User: The target is GPA-13, a G protein alpha subunit from Caenorhabditis briggsae.

Target sequence: GCNSSSLNKLQVPEVRASRSNTPASQKSSDQSYSHIRLLLLGSAESGKTTVLEQVRLLYKQHFTESEYFHRRAFIYHNIFKCIKSLCRAMKMSDIGFADPINMGRSQSIIADEENHYGIFSKELAEKIKCIWADKSMQSLYARRSQFNLNDSAAYFLNNLDKINTLDYKPSDRDLIMAYVPTCGVQNVIFTASNQSFQLFDIGGQKIDRRKWATQYEGIDAIFFCLAISEYDQKMNEDMVTNRLDDALKLLETISEEPMFATTPIYLFLNEIDVFCEKLDVIPLSNYRKDFPGGDQDDALDFMENLAVAALGKRDKSLYRVYRCIAIDTQMMAELLSTVFKDIMKRKR

Starting nanobody: EVQLVESGGGLVQPGGSLRLSCAASGFTFSYYAMAWYRQAPGKGRELVAGISSGGKTSYADSVKGRFTISRDNAKNTLYLQMNSLRPEDTAVYYCARAPTGSSRTAFELSGTSYDYWGQGTLVTVSS

Computed backbone of the complex, before any changes:
Amino acid sequence: GCNSSSLNKLQVPEVRASRSNTPASQKSSDQSYSHIRLLLLGSAESGKTTVLEQVRLLYKQHFTESEYFHRRAFIYHNIFKCIKSLCRAMKMSDIGFADPINMGRSQSIIADEENHYGIFSKELAEKIKCIWADKSMQSLYARRSQFNLNDSAAYFLNNLDKINTLDYKPSDRDLIMAYVPTCGVQNVIFTASNQSFQLFDIGGQKIDRRKWATQYEGIDAIFFCLAISEYDQKMNEDMVTNRLDDALKLLETISEEPMFATTPIYLFLNEIDVFCEKLDVIPLSNYRKDFPGGDQDDALDFMENLAVAALGKRDKSLYRVYRCIAIDTQMMAELLSTVFKDIMKRKR
Amino acid sequence: EVQLVESGGGLVQPGGSLRLSCAASGFTFSYYAMAWYRQAPGKGRELVAGISSGGKTSYADSVKGRFTISRDNAKNTLYLQMNSLRPEDTAVYYCARAPTGSSRTAFELSGTSYDYWGQGTLVTVSS
């Protein structure tokens, strides 16, 4: 992952007209800024980066050539990471490849420690294509919720020939489906419903209470992304800590922070599609002994209640909870519109 | 573009049956709770039945036991099977989609909370 503290140039500020020689009704205000300031939080791979990309896409933030190149590089990296993960899963499942030649290809992929940020060699592309086309691999992928893989892996792997060309330019959908880790502190300035917003994404940095007073003072709302599908997953760092528990602890910490005592928290319970598919094969009760059982609706309600419980004594007026699929652009367009309107209402 | 299109309305005698359909497009149907509303002449819209994304159903007392709401996620279609129809069931029937991200049941939501509505289909129960 990315450990650098370097600032990302993902911010695409348009001309800001928040300060002006405007009508007299505005002259009674001595405010030097007009942005509603939003803080985007969540564990790695919670979908918060996808939410940021949806904001960029939906509110017409243009990417520079450098930003396109950066995202394109991560598309190649993601494809390689996905096929490598699938190869490891095949090995662990003790399922043999339908074509025995693919066992050797799979071993070569697993052993490859390169990050692959560029176009694949003909040899590597052929290995990936052959492994992906293998009938046993396709059967394994059908159970993808067990590996916390959403539809993005198949999306890219099915289009490898188109993507692995010198003139490939990512589409809007490609940009949403790609995982691009956030390095350092980034922000996006945009306009929604005639109101200027500034969304801060603090990427790979851990939350440090001492820095919040100087860097994030005046936050008007918090977006917190929680991937509910991770109830069966352990942290890569120690292979012991449950990812959901870690995310819930982070939420609890944010909710109890005195600087945010009156700051509304908008919870995005993400990956409901993966969660619901996973329930069919990995019972929630195996990992949450406090789950009383029930159907999919009961499980979703339980996860929502668990997230609300992590908010502690926070007043109901100071949070909203939404179920979402961050990669679903239509859903996110509607959801973000609702959220921005709610935030604007609070500021009036 | 989100669209909801009702069909299946018509004229029927008291005691008869009708099956209403609502074809949905432009969104991932299976992740939304859906409802049927109706509006009789000169009255406001009233909730008739709701169905969760997971298939749990709820009904207004006036229709319980006579109407059955269902969904076919593969066909992106919502249904209302109406049996033992009465003259007071005469109304324009509307298909409605719950707000994005909502966990609330149909009977917990205000009618103004639903974000998309069909054009309606007229049901007339008359001897």

What is the site like?

Model: It is a largely acidic surface of helices, loops and a strand. Target D295, D297 and D298 face the binder's CDR2; I272, D273, I325 and D328 face CDR1; and E304, R323, M331, E334 and L335 face CDR3. Numbering is sequential along each chain, so every number above 127 belongs to the target. All structures and effects described here are computed, not measured.

User: Would Y31R with S53A make a stronger or weaker binder?

Model: Binder Y31 rests against target I272, D273 and I325, while S53 grazes D297. The variant is predicted to be far weaker, so the start remains the baseline. No reliable pose emerges. Losing the aromatic packing is a plausible cause, but the two substitutions cannot be separated.

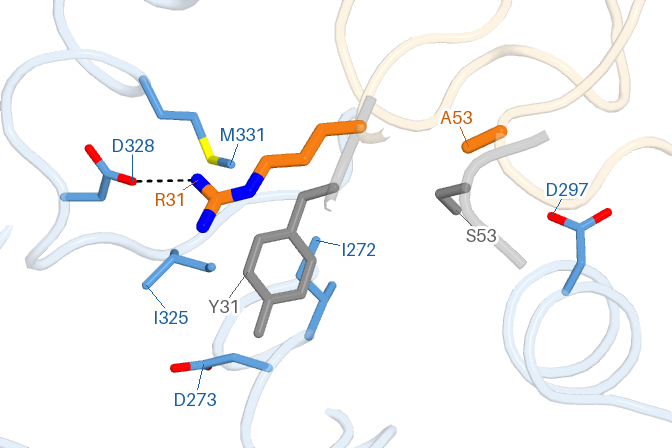
Y31R and S53A near target I272, D273, D297 and I325, with old side chains gray, new ones orange and target residues blue. Only one of the repeated predictions is pictured each time, with dashes for its possible hydrogen bonds; the text goes by what most predictions agree on, which may be fewer bonds.

User: Give a verdict on T28H, S52T, K56Q and G101T together: tighter, looser or the same?

Model: T28 and S52 hydrogen-bond to target D328 and D297, respectively. K56 forms salt bridges with D295 and D298, and G101 pairs backbone to backbone with R323. Predicted binding is much looser, and the baseline stays. H28 and T52 keep their hydrogen bonds, but Q56 loses both salt bridges, T101 loses the backbone pairing, and neighboring T100 loses its bond to target E334. Removing the charge and crowding the strand may both hurt.

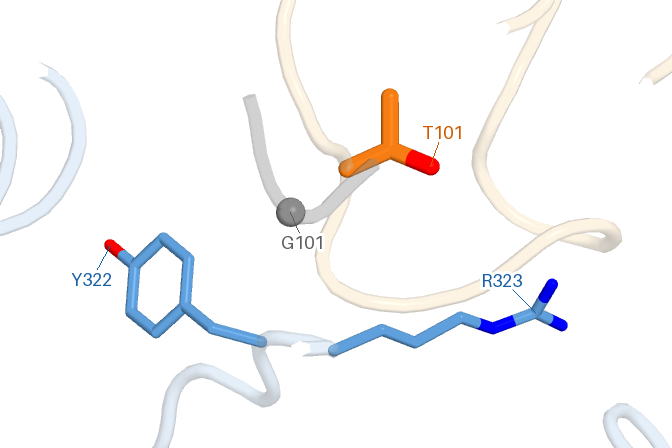
G101T beside target Y322 and R323.

User: After S52T, T100S, S103T and E108Q, how well does it bind?

Model: S52 bonds to target D297, and T100 lies against M331, E334 and L335, hydrogen-bonding to E334. S103 bonds to E304 and touches R323, while E108 has no steady contact. The variant is predicted to bind better and becomes the baseline. All three hydrogen bonds survive, S100 packs only against M331, and T103 nestles against E304, V321, Y322 and R323. Threonine's extra methyl may fill space beside the strand, though no substitution is isolated.

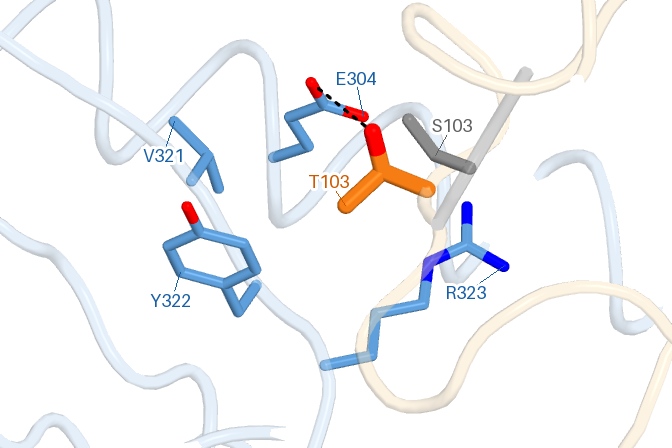
S103T with target E304, V321, Y322 and R323.

User: Is Y31W stronger or weaker?

Model: Y31 now touches target D273 and I325. Predicted binding is comparable, so tyrosine stays. The larger ring also reaches I272 and C276, but binder T103 loses its bond to E304 and its contact with Y322, perhaps offsetting that gain.

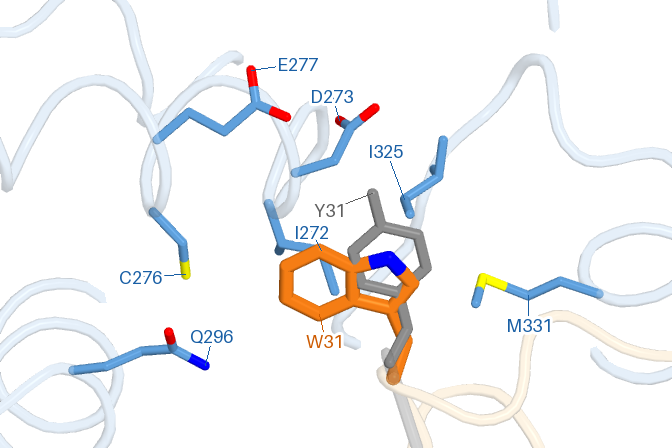
Y31W among target I272, D273, C276 and I325.

User: And T105H: tighter, looser or the same?

Model: T105 only brushes target E304. Modelled binding is looser, and the baseline holds. H105 finds no steady partner. Binder Y116 gains a hydrogen bond to E334, but T103 loses its bond to E304 and G54 its backbone bond to D297. The bulkier ring may shift how CDR3 sits.

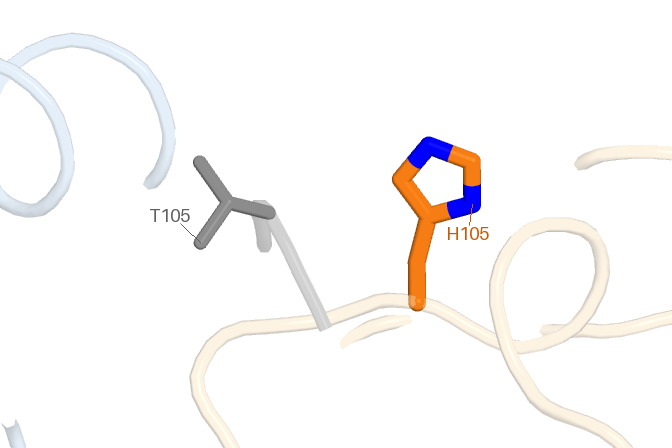
T105H, with the old binder laid onto the new pose and no target residue close enough to draw.

User: How well does it bind with K56R and S58N?

Model: K56 bridges target D295 and D298 and leans on D297, while S58 has no steady contact. Expected binding is about as good as before, so neither is kept. R56 makes the same contacts and N58 adds none, suggesting that either positive side chain suits this acidic cluster.

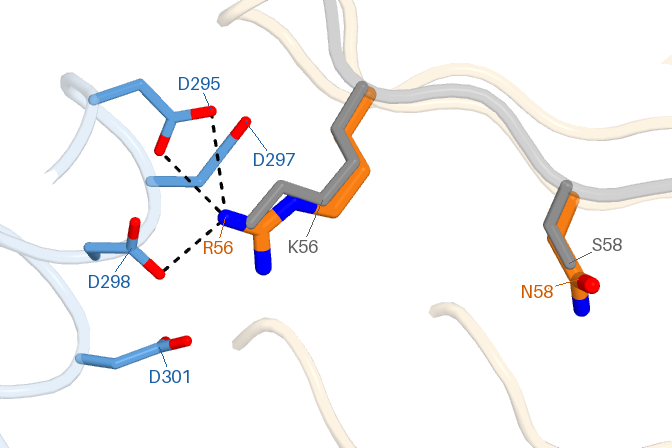
K56R and S58N with target D295, D297, D298 and D301.

User: Would you call A35Y, T52S and K56R together stronger or weaker?

Model: A35 has no steady contact, T52 bonds to target D297, and K56 pairs with D295 and D298. The prediction is stronger, making this the baseline. S52 and R56 preserve those interactions, and Y35 finds no target partner. Elsewhere, binder Y116 gains packing and a hydrogen bond with E334, while G54 loses its bond to D297. A subtle repositioning may help, but the contacts do not single out a substitution.

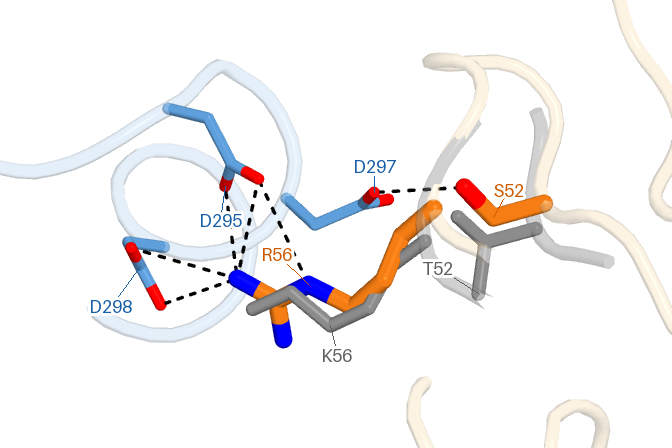
K56R and T52S facing target D295, D297 and D298.

User: What is the verdict on R56Y with Y116E?

Model: R56 bridges target D295 and D298, and Y116 bonds to E334. Predicted binding is far looser, so both are discarded. The variant has no dependable pose. It removes a positive charge from one acidic patch and brings a negative charge to another, and either could be responsible.

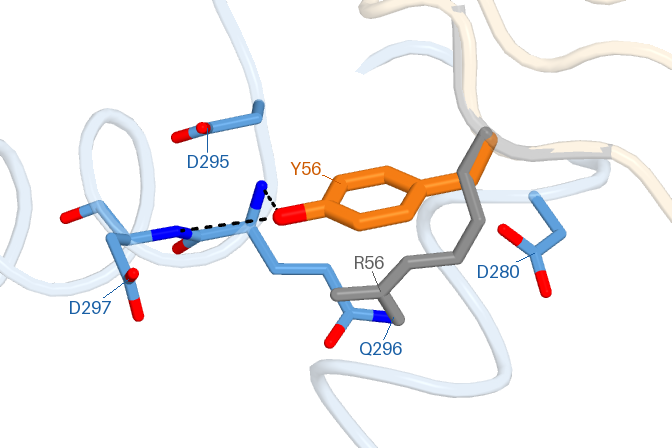
R56Y near target D295, Q296 and D297, with the old binder laid onto the new pose.

User: How does it fare after P87A and V92L?

Model: Both are framework positions without steady target contacts. It is predicted to bind about as well, leaving the baseline unchanged. The new residues do not engage the target either, which probably explains the indifference.

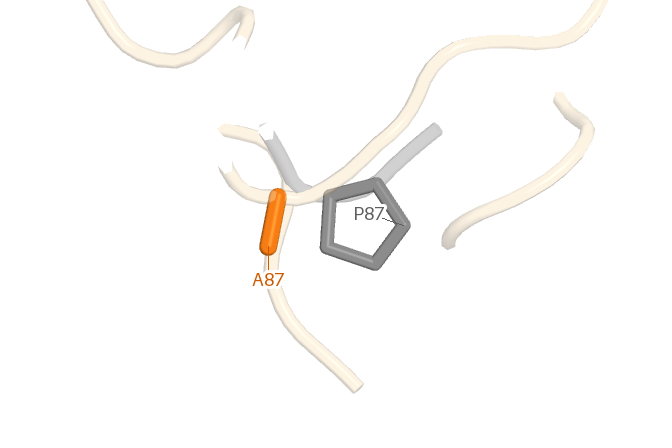
P87A, with no target residue near enough to show.

User: Do S30K, Y31W and L78M strengthen or weaken it?

Model: Y31 lies against target D273, I325, D328 and M331, while S30 and framework L78 have no steady partners. Predicted strength is comparable, and the baseline stays. K30 forms a salt bridge with E277, and W31 touches D273, C276 and I325. Binder R104 also gains a salt bridge with E304. Exposed charge pairs may barely repay the cost of shedding water.

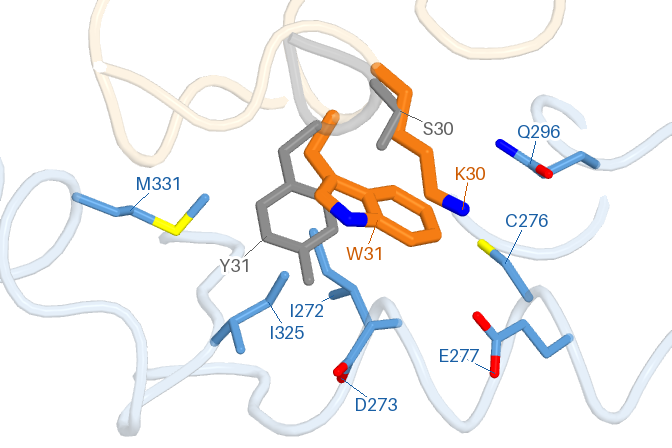
Y31W and S30K with target D273, C276, E277 and I325.

User: Is G50S tighter, looser or the same?

Model: G50, in CDR2, makes no steady target contact. Computed binding is about the same, so glycine stays. Serine makes none either, and its small side chain seems to be tolerated.

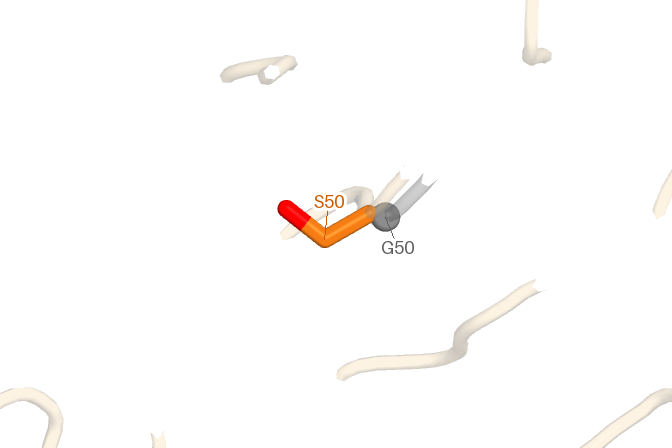
G50S, with no target residue within drawing range.

User: After Y31W, Y35A and R56K, how well does it bind?

Model: Y31 touches target D273, I325, D328 and M331, Y35 has no target partner, and R56 bridges D295 and D298. It is expected to bind about as well, and the baseline holds. W31 trades D328 and M331 for I272 and C276, K56 keeps both bridges, and A35 has no steady contact. Unless tryptophan masks a loss, neither Y35 nor arginine in particular seems essential.

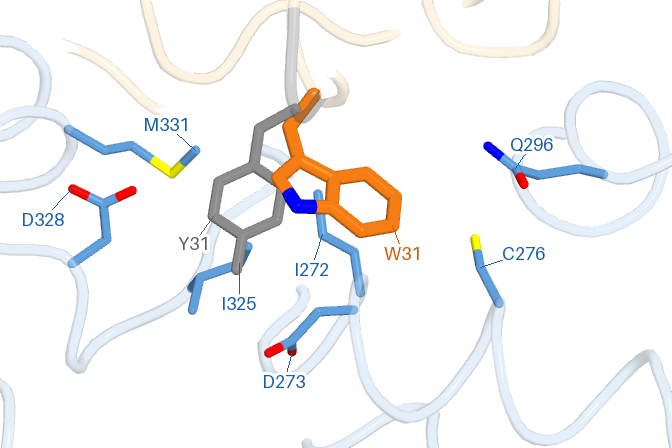
Y31W surrounded by target I272, D273, C276, I325, D328 and M331.

User: Would L11V, S30R and A60V give a stronger or weaker binder?

Model: Framework L11 and A60 and CDR1's S30 all lack steady target contacts. The variant is predicted to be slightly stronger and becomes the baseline. None of the new residues engages the target, although binder Y31 gains I272 and loses M331. The contacts leave this small gain unexplained.

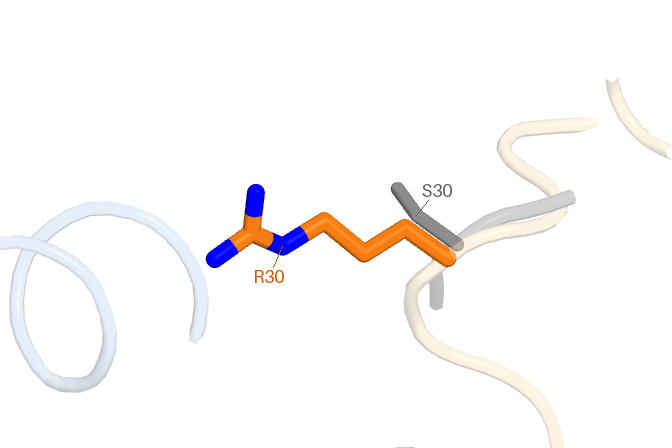
S30R, with no target residue close enough to appear.

User: Give a verdict on S100I.

Model: S100 sits against target M331 and L335 and hydrogen-bonds to E334. Predicted binding is far looser, so serine stays. Isoleucine touches all three but cannot make that bond. Since serine and threonine both make it, the hydroxyl probably matters, though extra bulk may also hurt.

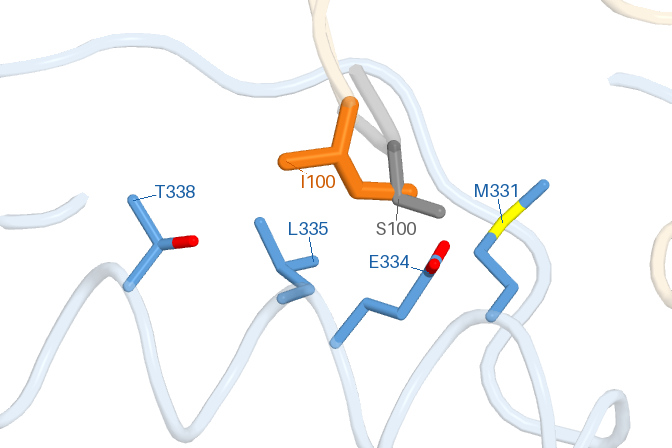
S100I against target M331, E334, L335 and T338.

User: Which design is best overall?

Model: The current baseline, which is predicted to bind far better than the start and has a confidently modelled interface. It carries L11V, S30R, A35Y, K56R, A60V, T100S, S103T and E108Q.

Final sequence: EVQLVESGGGVVQPGGSLRLSCAASGFTFRYYAMYWYRQAPGKGRELVAGISSGGRTSYVDSVKGRFTISRDNAKNTLYLQMNSLRPEDTAVYYCARAPSGSTRTAFQLSGTSYDYWGQGTLVTVSS

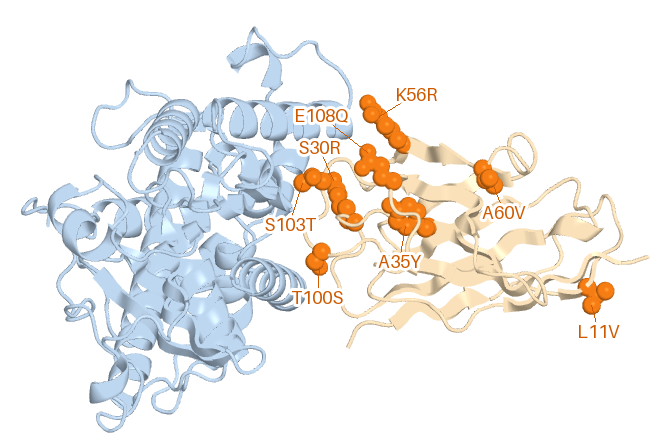
The final complex, with the target pale blue, the binder pale orange and side chains that differ from the start as orange spheres.

User: What does this target want from a binder?

Model: The predictions favor positive charges and hydroxyls facing its acidic groups. In CDR2, that means lysine or arginine at 56 for target D295 and D298, and serine or threonine at 52 for D297. In CDR3, R97, Y116 and a small hydroxyl residue at 100 surround target E334, while G101 and T103 fit against the strand at R323. In CDR1, T28 bonds to target D328, and tyrosine or tryptophan at 31 covers the patch around I325.

The predictions argue against isoleucine at 100 and histidine at 105. Less certainly, because these substitutions come in groups, they disfavor arginine at 31, a neutral residue at 56, threonine at 101 and an acid at 116.